# Mutating a helical minibinder against a phage tail protein

The starting design was an 88-residue minibinder that rested its first and third helices against a mostly helical face of a phage tail protein from Burkholderiales.

Target sequence: MAFNLTPTETFKETVTVNVKQANGGWKQDSYIGEFKRASEEERKALAALSDVDLVRDRLVGWSMKDDNKNDVPFTPENLDALCSFTAAVRETAVTFWQANLGAKQKN

Starting design: SREELARELKRNAEELLDLFFEVVGEERPSPEQIERLERRARRLERTARRFARILRESGASEEERKVARIARNAYDYARSVLDRAREQ

In silico complex, binder last:
């Protein structure tokens, strides 16, 4: 078993958001986000950011589809839409931390 | 004093963040880790409520707003872990 001292600068992780529906039920939405990895030195500074500022700084791409299976491109406009959706931006931030800190490395 | 409360809040937030970082990396956090996280989050919330009350009455400096933001972030991150743990 090996340990890589220079992991990739980015990683991909699935973000899953539970969205309250007008009918009172819940719908689970998901997308695959690509994130810049944070070093130990960056951790405290990044933890002081708002969810929006963290996501804008760390999320650098995504694979996302709408309900009609059409791609939702990673654009400034669509990122603004994600960030104005409080539950989505929060789950994106938490997912970033889980993946950045919690992934057990096999190599 | 107000300065003492801000320092207490910042300390509590930093301690909660350290615990969050310890726990968020666990695939299955232990019941003890979850309990510690919840206790620290409750302590932070109580201190933050006291601080917020003072700031509403007197206005807040930029540094005080930063401390409050750090505390809110710490609390919300801890809640996310705690809520995910209950979904099991």
């Amino acid at each position: 078993m090996a340990f890589n001292l220079t992991p990739t600068e980015t990683f991909k992780e699935t973000v899953t958001v539970n969205v309250k529906q007008a009918n009172g039920g819940w719908k689970q939405d998901s997308y695959i986000g690509e994130f810049k990895r944070a070093s130990e030195e960056e951790r405290k500074a990044l933890a002081a950011l708002s969810d929006v500022d963290l996501v804008r700084d760390r999320l650098v791409g995504w694979s996302m589809k709408d309900d009609n299976k059409n791609d939702v491109p990673f654009t400034p406009e669509n990122l603004d839409a994600l960030c104005s959706f409080t539950a989505a931006v929060r789950e994106t931030a938490v997912t970033f931390w889980q993946a950045n800190l919690g992934a057990k490395q096999k190599n | 004093s107000r300065e003492e409360l801000a320092r207490e809040l910042k300390r509590n937030a930093e301690e909660l963040l350290d615990l969050f970082f310890e726990v968020v990396g666990e695939e299955r956090p232990s019941p003890e880790q979850i309990e510690r996280l919840e206790r620290r989050a409750r302590r932070l919330e109580r201190t933050a409520r006291r601080f917020a009350r003072i700031l509403r009455e007197s206005g807040a400096s930029e540094e005080e707003r930063k401390v409050a933001r750090i505390a809110r972030n710490a609390y919300d991150y801890a809640r996310s872990v705690l809520d995910r743990a209950r979904e099991q």

From helix 1, the binder's Leu17, Phe20, Phe21 and Val24 covered a patch formed by the target's Arg43, Ala47, Trp97, Gln98 and Leu101. On helix 3, Tyr77 and Ser80 lay against the target's Val94, and Asn73 hydrogen-bonded to the target backbone at Ala47 and Leu49. The binder's Asp76 and Arg84 formed salt bridges with the target's Arg90 and Glu91, respectively.

All structures and binding changes described here were computed from modelled interfaces, not measured. Each step was made on, and compared with, the best design so far, called the baseline.

## 1. Y77W

The mutation Y77W strengthened predicted binding. On helix 3, Tyr77 had touched the target's Ala93, Val94 and Trp97 and hydrogen-bonded to Trp97. Tryptophan gave up that bond and the Ala93 contact, but reached Ala47 and Leu54 and formed a hydrogen bond with Asp51. The larger indole probably filled this mostly nonpolar site better while offering its NH to the carboxylate. Trp77 entered the baseline.

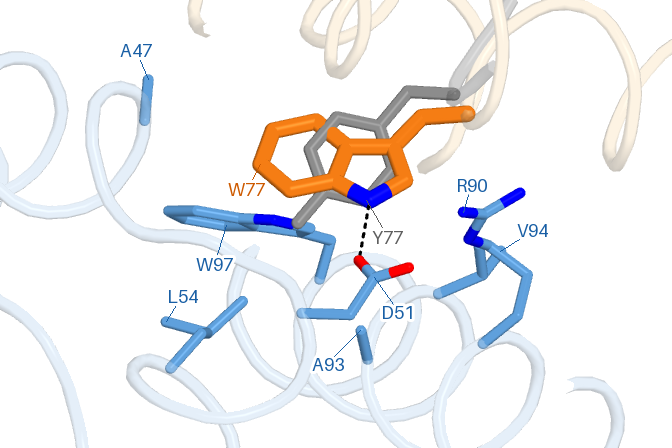
Y77W, with the old side chain in gray, the new one in orange and target residues, including Ala47, Asp51, Leu54, Val94 and Trp97, in blue. Only one of the repeated predictions is pictured each time, with dashes for its possible hydrogen bonds; some don't hold up in repeat predictions, and the text doesn't count them.

## 2. F20L

With F20L, predicted binding was much weaker. Phe20, on helix 1, had leaned against the target's Trp97, whereas the leucine variant could not be placed reliably. Leucine is also hydrophobic, so the site may have depended on the size and flat face of the phenyl ring. Phe20 stayed.

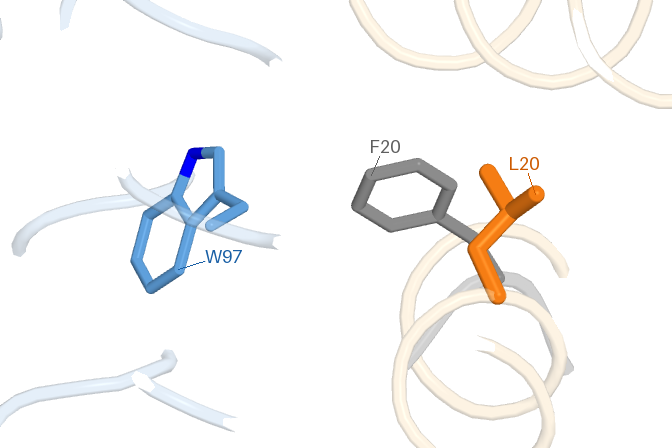
F20L beside the target's Trp97.

## 3. I70M

I70M weakened predicted binding and left the position of the binder uncertain. Ile70, on helix 3, had rested on the target's Ala48. A compact, branched side chain may suit that small methyl group better than a long, flexible methionine, although no dependable model was available to show it. The mutation was dropped.

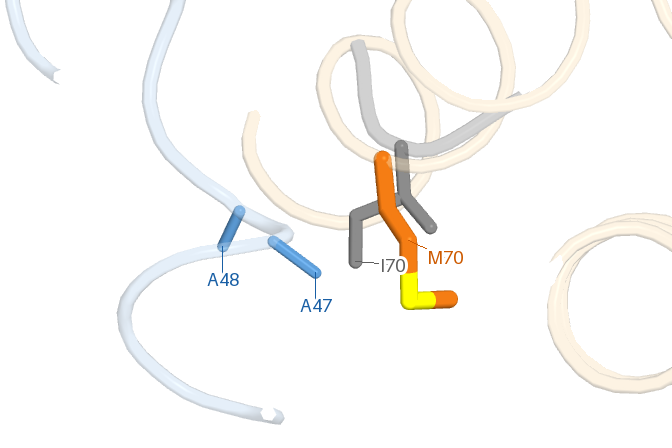
I70M near the target's Ala47 and Ala48.

## 4. F21Y

After F21Y, predicted binding was essentially unchanged. Like the phenylalanine it replaced on helix 1, tyrosine lay against the target's Arg43, Trp97 and Leu101, and elsewhere the binder's Lys66 came to touch the target's Ala48. The hydroxyl was apparently tolerated but found no hydrogen-bond partner. The baseline kept Phe21.

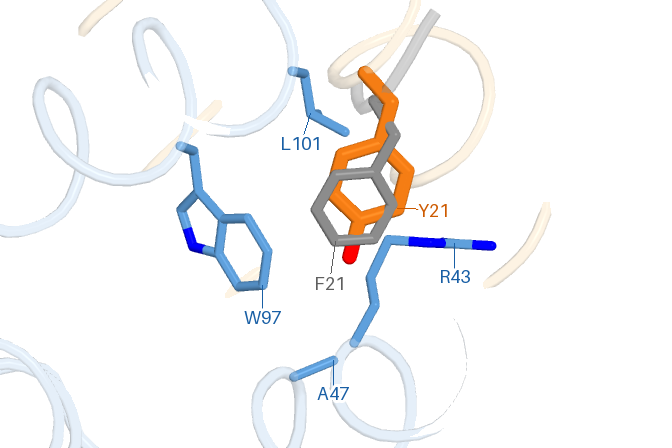
F21Y among the target's Arg43, Ala47, Trp97 and Leu101.

## 5. F21M

F21M gave weaker predicted binding. Methionine preserved the contacts with the target's Arg43, Trp97 and Leu101 and added Ala47, but the interactions of helix 3 shifted. The binder's Asn73 traded its backbone hydrogen bond at Ala47 for one at Ala48, and Asp76 lost its salt bridge to the target's Arg90. A rigid ring at position 21 may have helped seat both helices in a way that a flexible chain could not. Methionine was not retained.

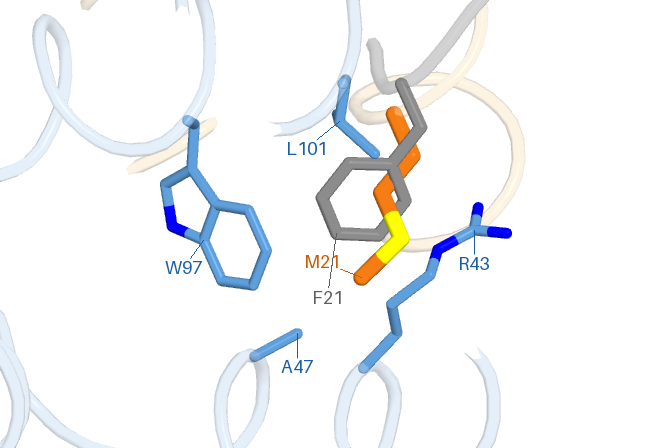
F21M with the target's Arg43, Ala47, Trp97 and Leu101.

## 6. F21D

For F21D, the model predicted far weaker binding and offered no trustworthy arrangement of the complex. Aspartate removed the ring and introduced a short, charged group beside the target's Trp97 and Leu101. The nearby Arg43 presumably could not repay the lost nonpolar surface and the cost of stripping water from a carboxylate. Phe21 remained.

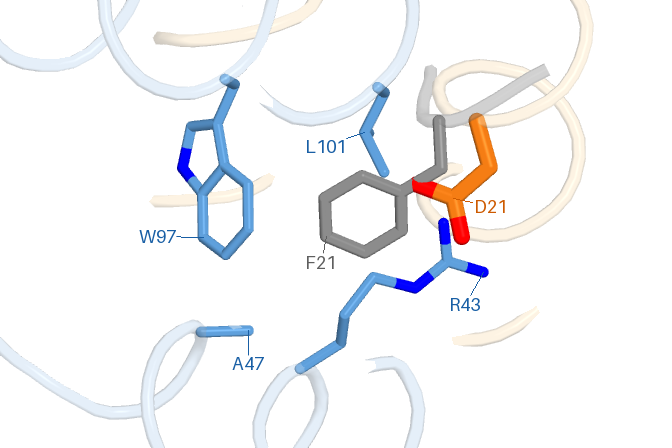
The F21D variant laid onto the earlier design's pose, beside the target's Arg43, Ala47, Trp97 and Leu101.

## 7. F21Y/V24I

Together, F21Y and V24I made predicted binding much weaker. The binder's Phe21 and Val24, a helical turn apart, had both touched the target's Trp97, with Val24 also meeting Gln98. The double mutant had no reliable placement. Since F21Y alone had been neutral, suspicion fell on the isoleucine or on crowding between the two enlarged side chains. Neither was kept.

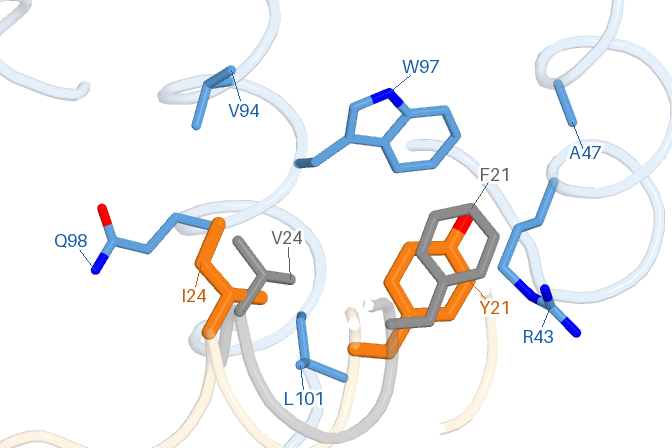
F21Y/V24I facing the target's Arg43, Trp97, Gln98 and Leu101.

## 8. V24I

On its own, V24I weakened predicted binding, and the binder again could not be positioned with confidence. Isoleucine is only one carbon larger than valine, which suggested little spare room against the target's Trp97 and Gln98. This mutation could thus explain part of the larger loss in step 7. Valine was retained.

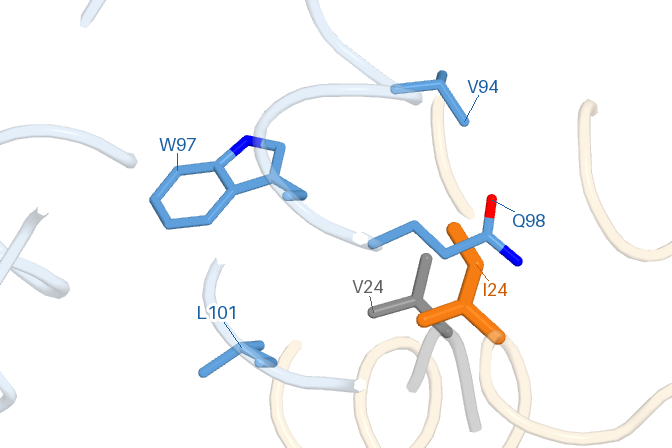
V24I next to the target's Val94, Trp97, Gln98 and Leu101.

## 9. G25P

Predicted binding became stronger with G25P. In the loop after helix 1, glycine had only grazed the target's Leu101, whereas the proline ring settled against it. Proline also restricts the backbone, so the gain may have reflected a better-ordered loop as well as the new contact. Pro25 joined Trp77 in the baseline.

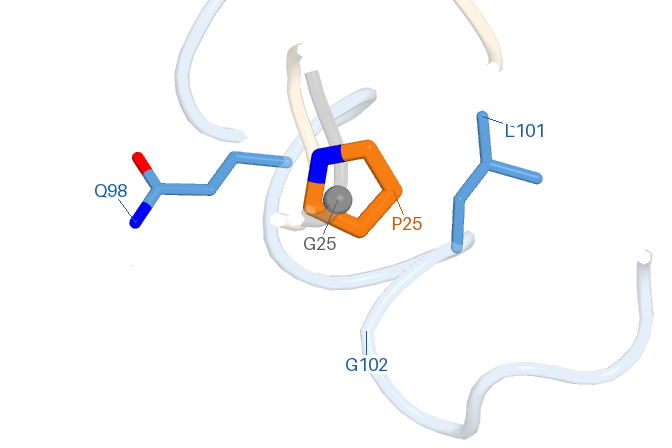
G25P beside the target's Gln98, Leu101 and Gly102.

## 10. R84Y

R84Y made predicted binding far weaker. From helix 3, Arg84 had formed a salt bridge with the target's Glu91 and hydrogen bonds with Thr95 and Gln98. The tyrosine variant yielded no dependable complex. An uncharged, rigid ring was probably a poor substitute for a guanidinium group that could serve several polar partners at once. Arg84 stayed.

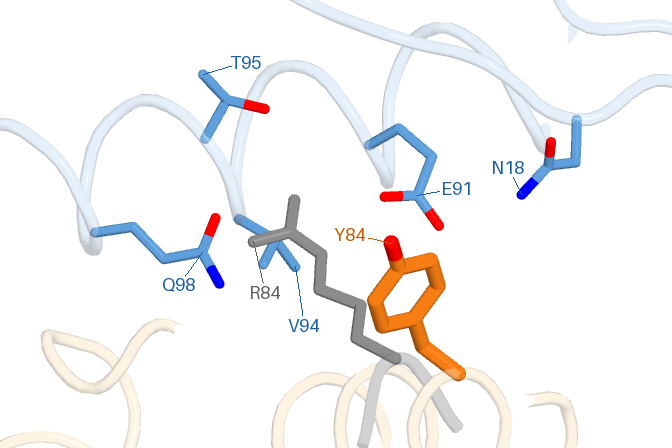
R84Y near the target's Glu91, Val94, Thr95 and Gln98.

## 11. R84N

Under R84N, predicted binding was much weaker. Asparagine scarcely reached the target's Glu91 and reproduced none of the arginine's bonds. The binder's Ser80 left Val94 to hydrogen-bond with Glu91, and its Arg69 bonded to the backbone of Ala48, but these additions did not compensate. Polarity alone seemed insufficient without length and positive charge, and the baseline was unchanged.

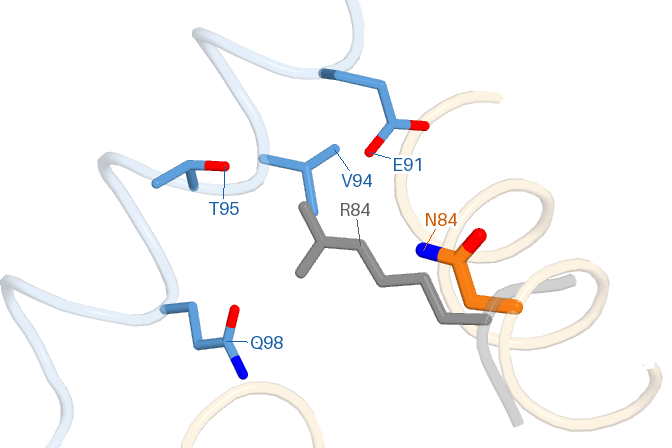
R84N with the target's Glu91, Val94, Thr95 and Gln98.

## 12. P25I

The mutation P25I sharply weakened predicted binding. Isoleucine still lay against the target's Leu101, and the only contact lost was between the binder's Ser80 and the target's Val94. The contacts hardly explained so large an effect, though a bulky, beta-branched residue may have strained the loop. Proline was kept.

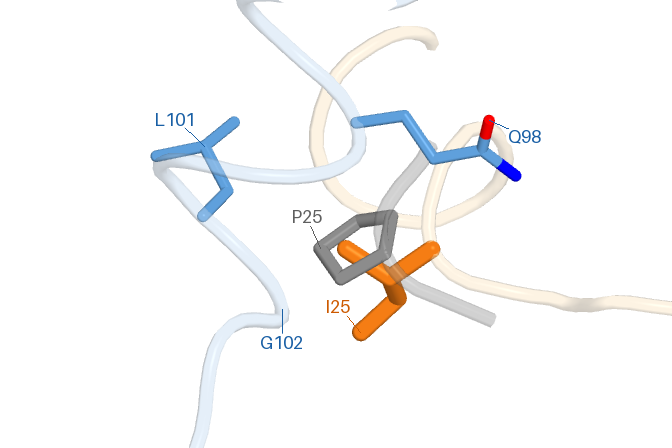
P25I beside the target's Gln98, Leu101 and Gly102.

## 13. P25L/W77N

Combining P25L with W77N left predicted binding far weaker, with no credible placement of the binder. Leucine removed the constraint on the loop beside the target's Leu101, while asparagine was probably too small and polar to replace the indole among Ala47, Leu54, Val94 and Trp97. Neither mutation was tested alone, so their shares were unknown. Both were discarded.

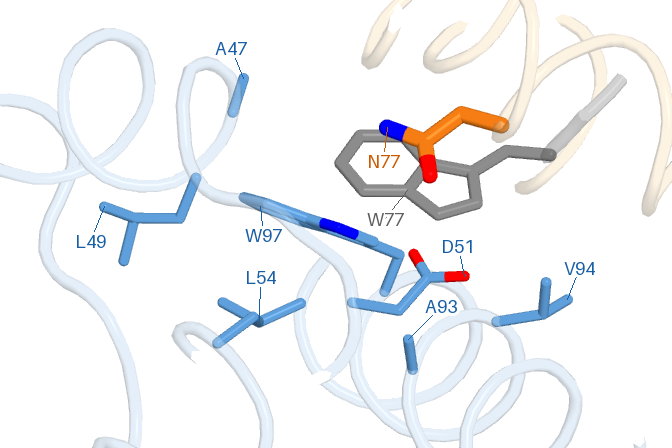
W77N among the target's Ala47, Asp51, Leu54, Val94 and Trp97.

## 14. P25D

P25D left predicted binding about the same. Aspartate exchanged the contact with the target's Leu101 for a salt bridge with Arg43, but also approached the like-charged Glu40. Elsewhere, the binder's Arg84 gained a hydrogen bond to the backbone of Glu91, and its Glu87 lost one to the target's Asn18. These changes may have cancelled out, suggesting that the loop did not strictly need a nonpolar residue. Pro25 remained in the baseline.

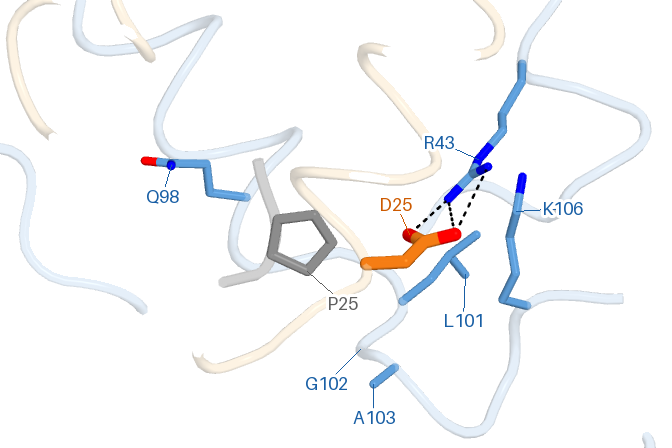
P25D near the target's Arg43, Gln98, Leu101 and Lys106.

## 15. F21Y/E87R

With F21Y/E87R, predicted binding was stronger. Tyr21 maintained the contacts with the target's Arg43, Trp97 and Leu101, and the binder's Lys66 again met Ala48. At the end of helix 3, Arg87 only brushed the target's Asn18, to which Glu87 had hydrogen-bonded, so the contacts gave no clear reason for the gain. F21Y had been neutral on an earlier baseline, but E87R was never isolated, and neither could be credited alone. Both were carried forward.

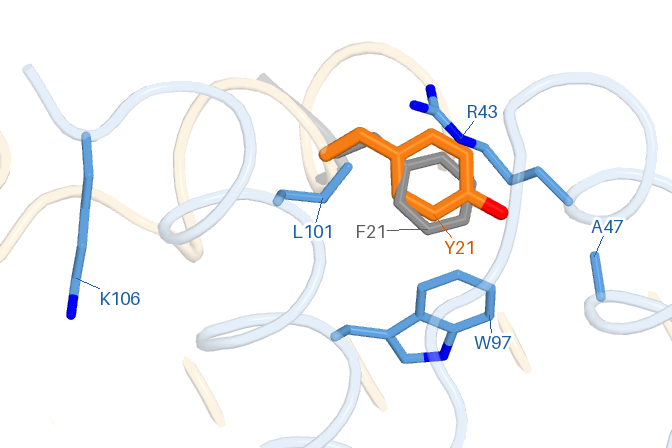
F21Y with the target's Arg43, Ala47, Trp97, Leu101 and Lys106.

## 16. F20Y

F20Y resulted in much weaker predicted binding and an unresolved binding position. Phe20 had rested on the target's Trp97, and tyrosine differed only by a hydroxyl, which may have been crowded or buried without a partner. Together with F20L, this suggested that the site favored an unsubstituted aromatic ring. Phe20 was retained.

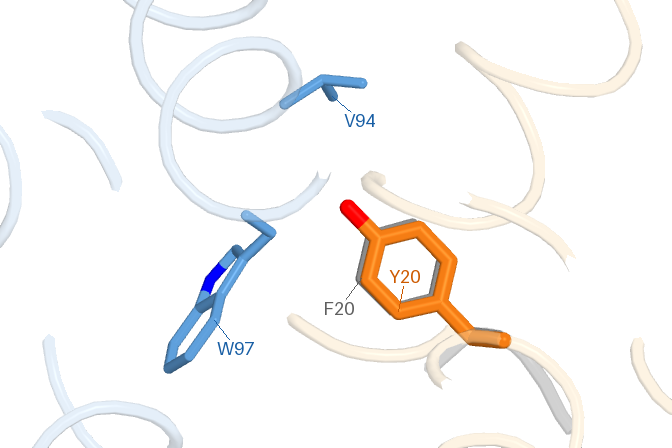
F20Y beside the target's Val94 and Trp97.

## What the predictions favor

The best design came from step 15 and carried F21Y/G25P/W77 in its sequence as Tyr21, Pro25 and Trp77, together with Arg87. Its interface was modelled with confidence, and its predicted binding was far stronger than that of the starting design.

Final design: SREELARELKRNAEELLDLFYEVVPEERPSPEQIERLERRARRLERTARRFARILRESGASEEERKVARIARNAYDWARSVLDRARRQ

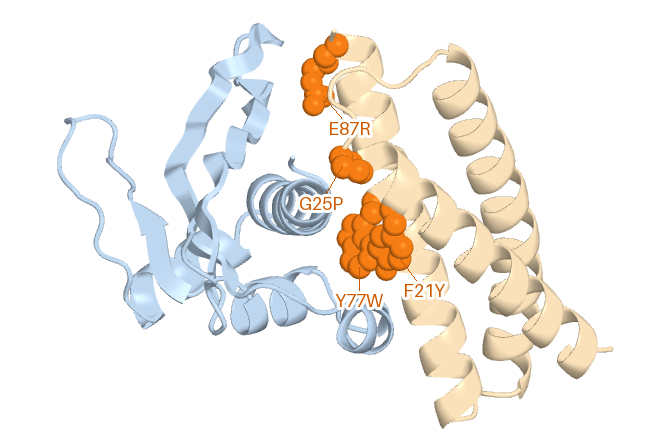
The whole final complex, with the target in pale blue, the binder in pale orange and the side chains that differ from the start as orange spheres.

The predictions favored a closely fitted nonpolar core around the target's Trp97. On the binder, this meant phenylalanine at position 20, phenylalanine or tyrosine at 21, a compact valine at 24, and tryptophan at 77, where it also reached Leu54 and Asp51. In the loop, proline at 25 suited Leu101, with aspartate a comparable alternative that paired with Arg43.

Around this core, the predictions favored a long, positive Arg84 facing the target's Glu91, Thr95 and Gln98, and Ile70 against Ala48. The binder's Asn73 and Asp76, never mutated, supplied backbone hydrogen bonds and the salt bridge to Arg90, while Arg87 was supported only in combination with Tyr21. The changes to avoid, on these predictions, were removing the ring at 20 or 21, adding a hydroxyl at 20, lengthening the side chain at 24 or 70, placing isoleucine at 25, and giving up the charge and reach of Arg84.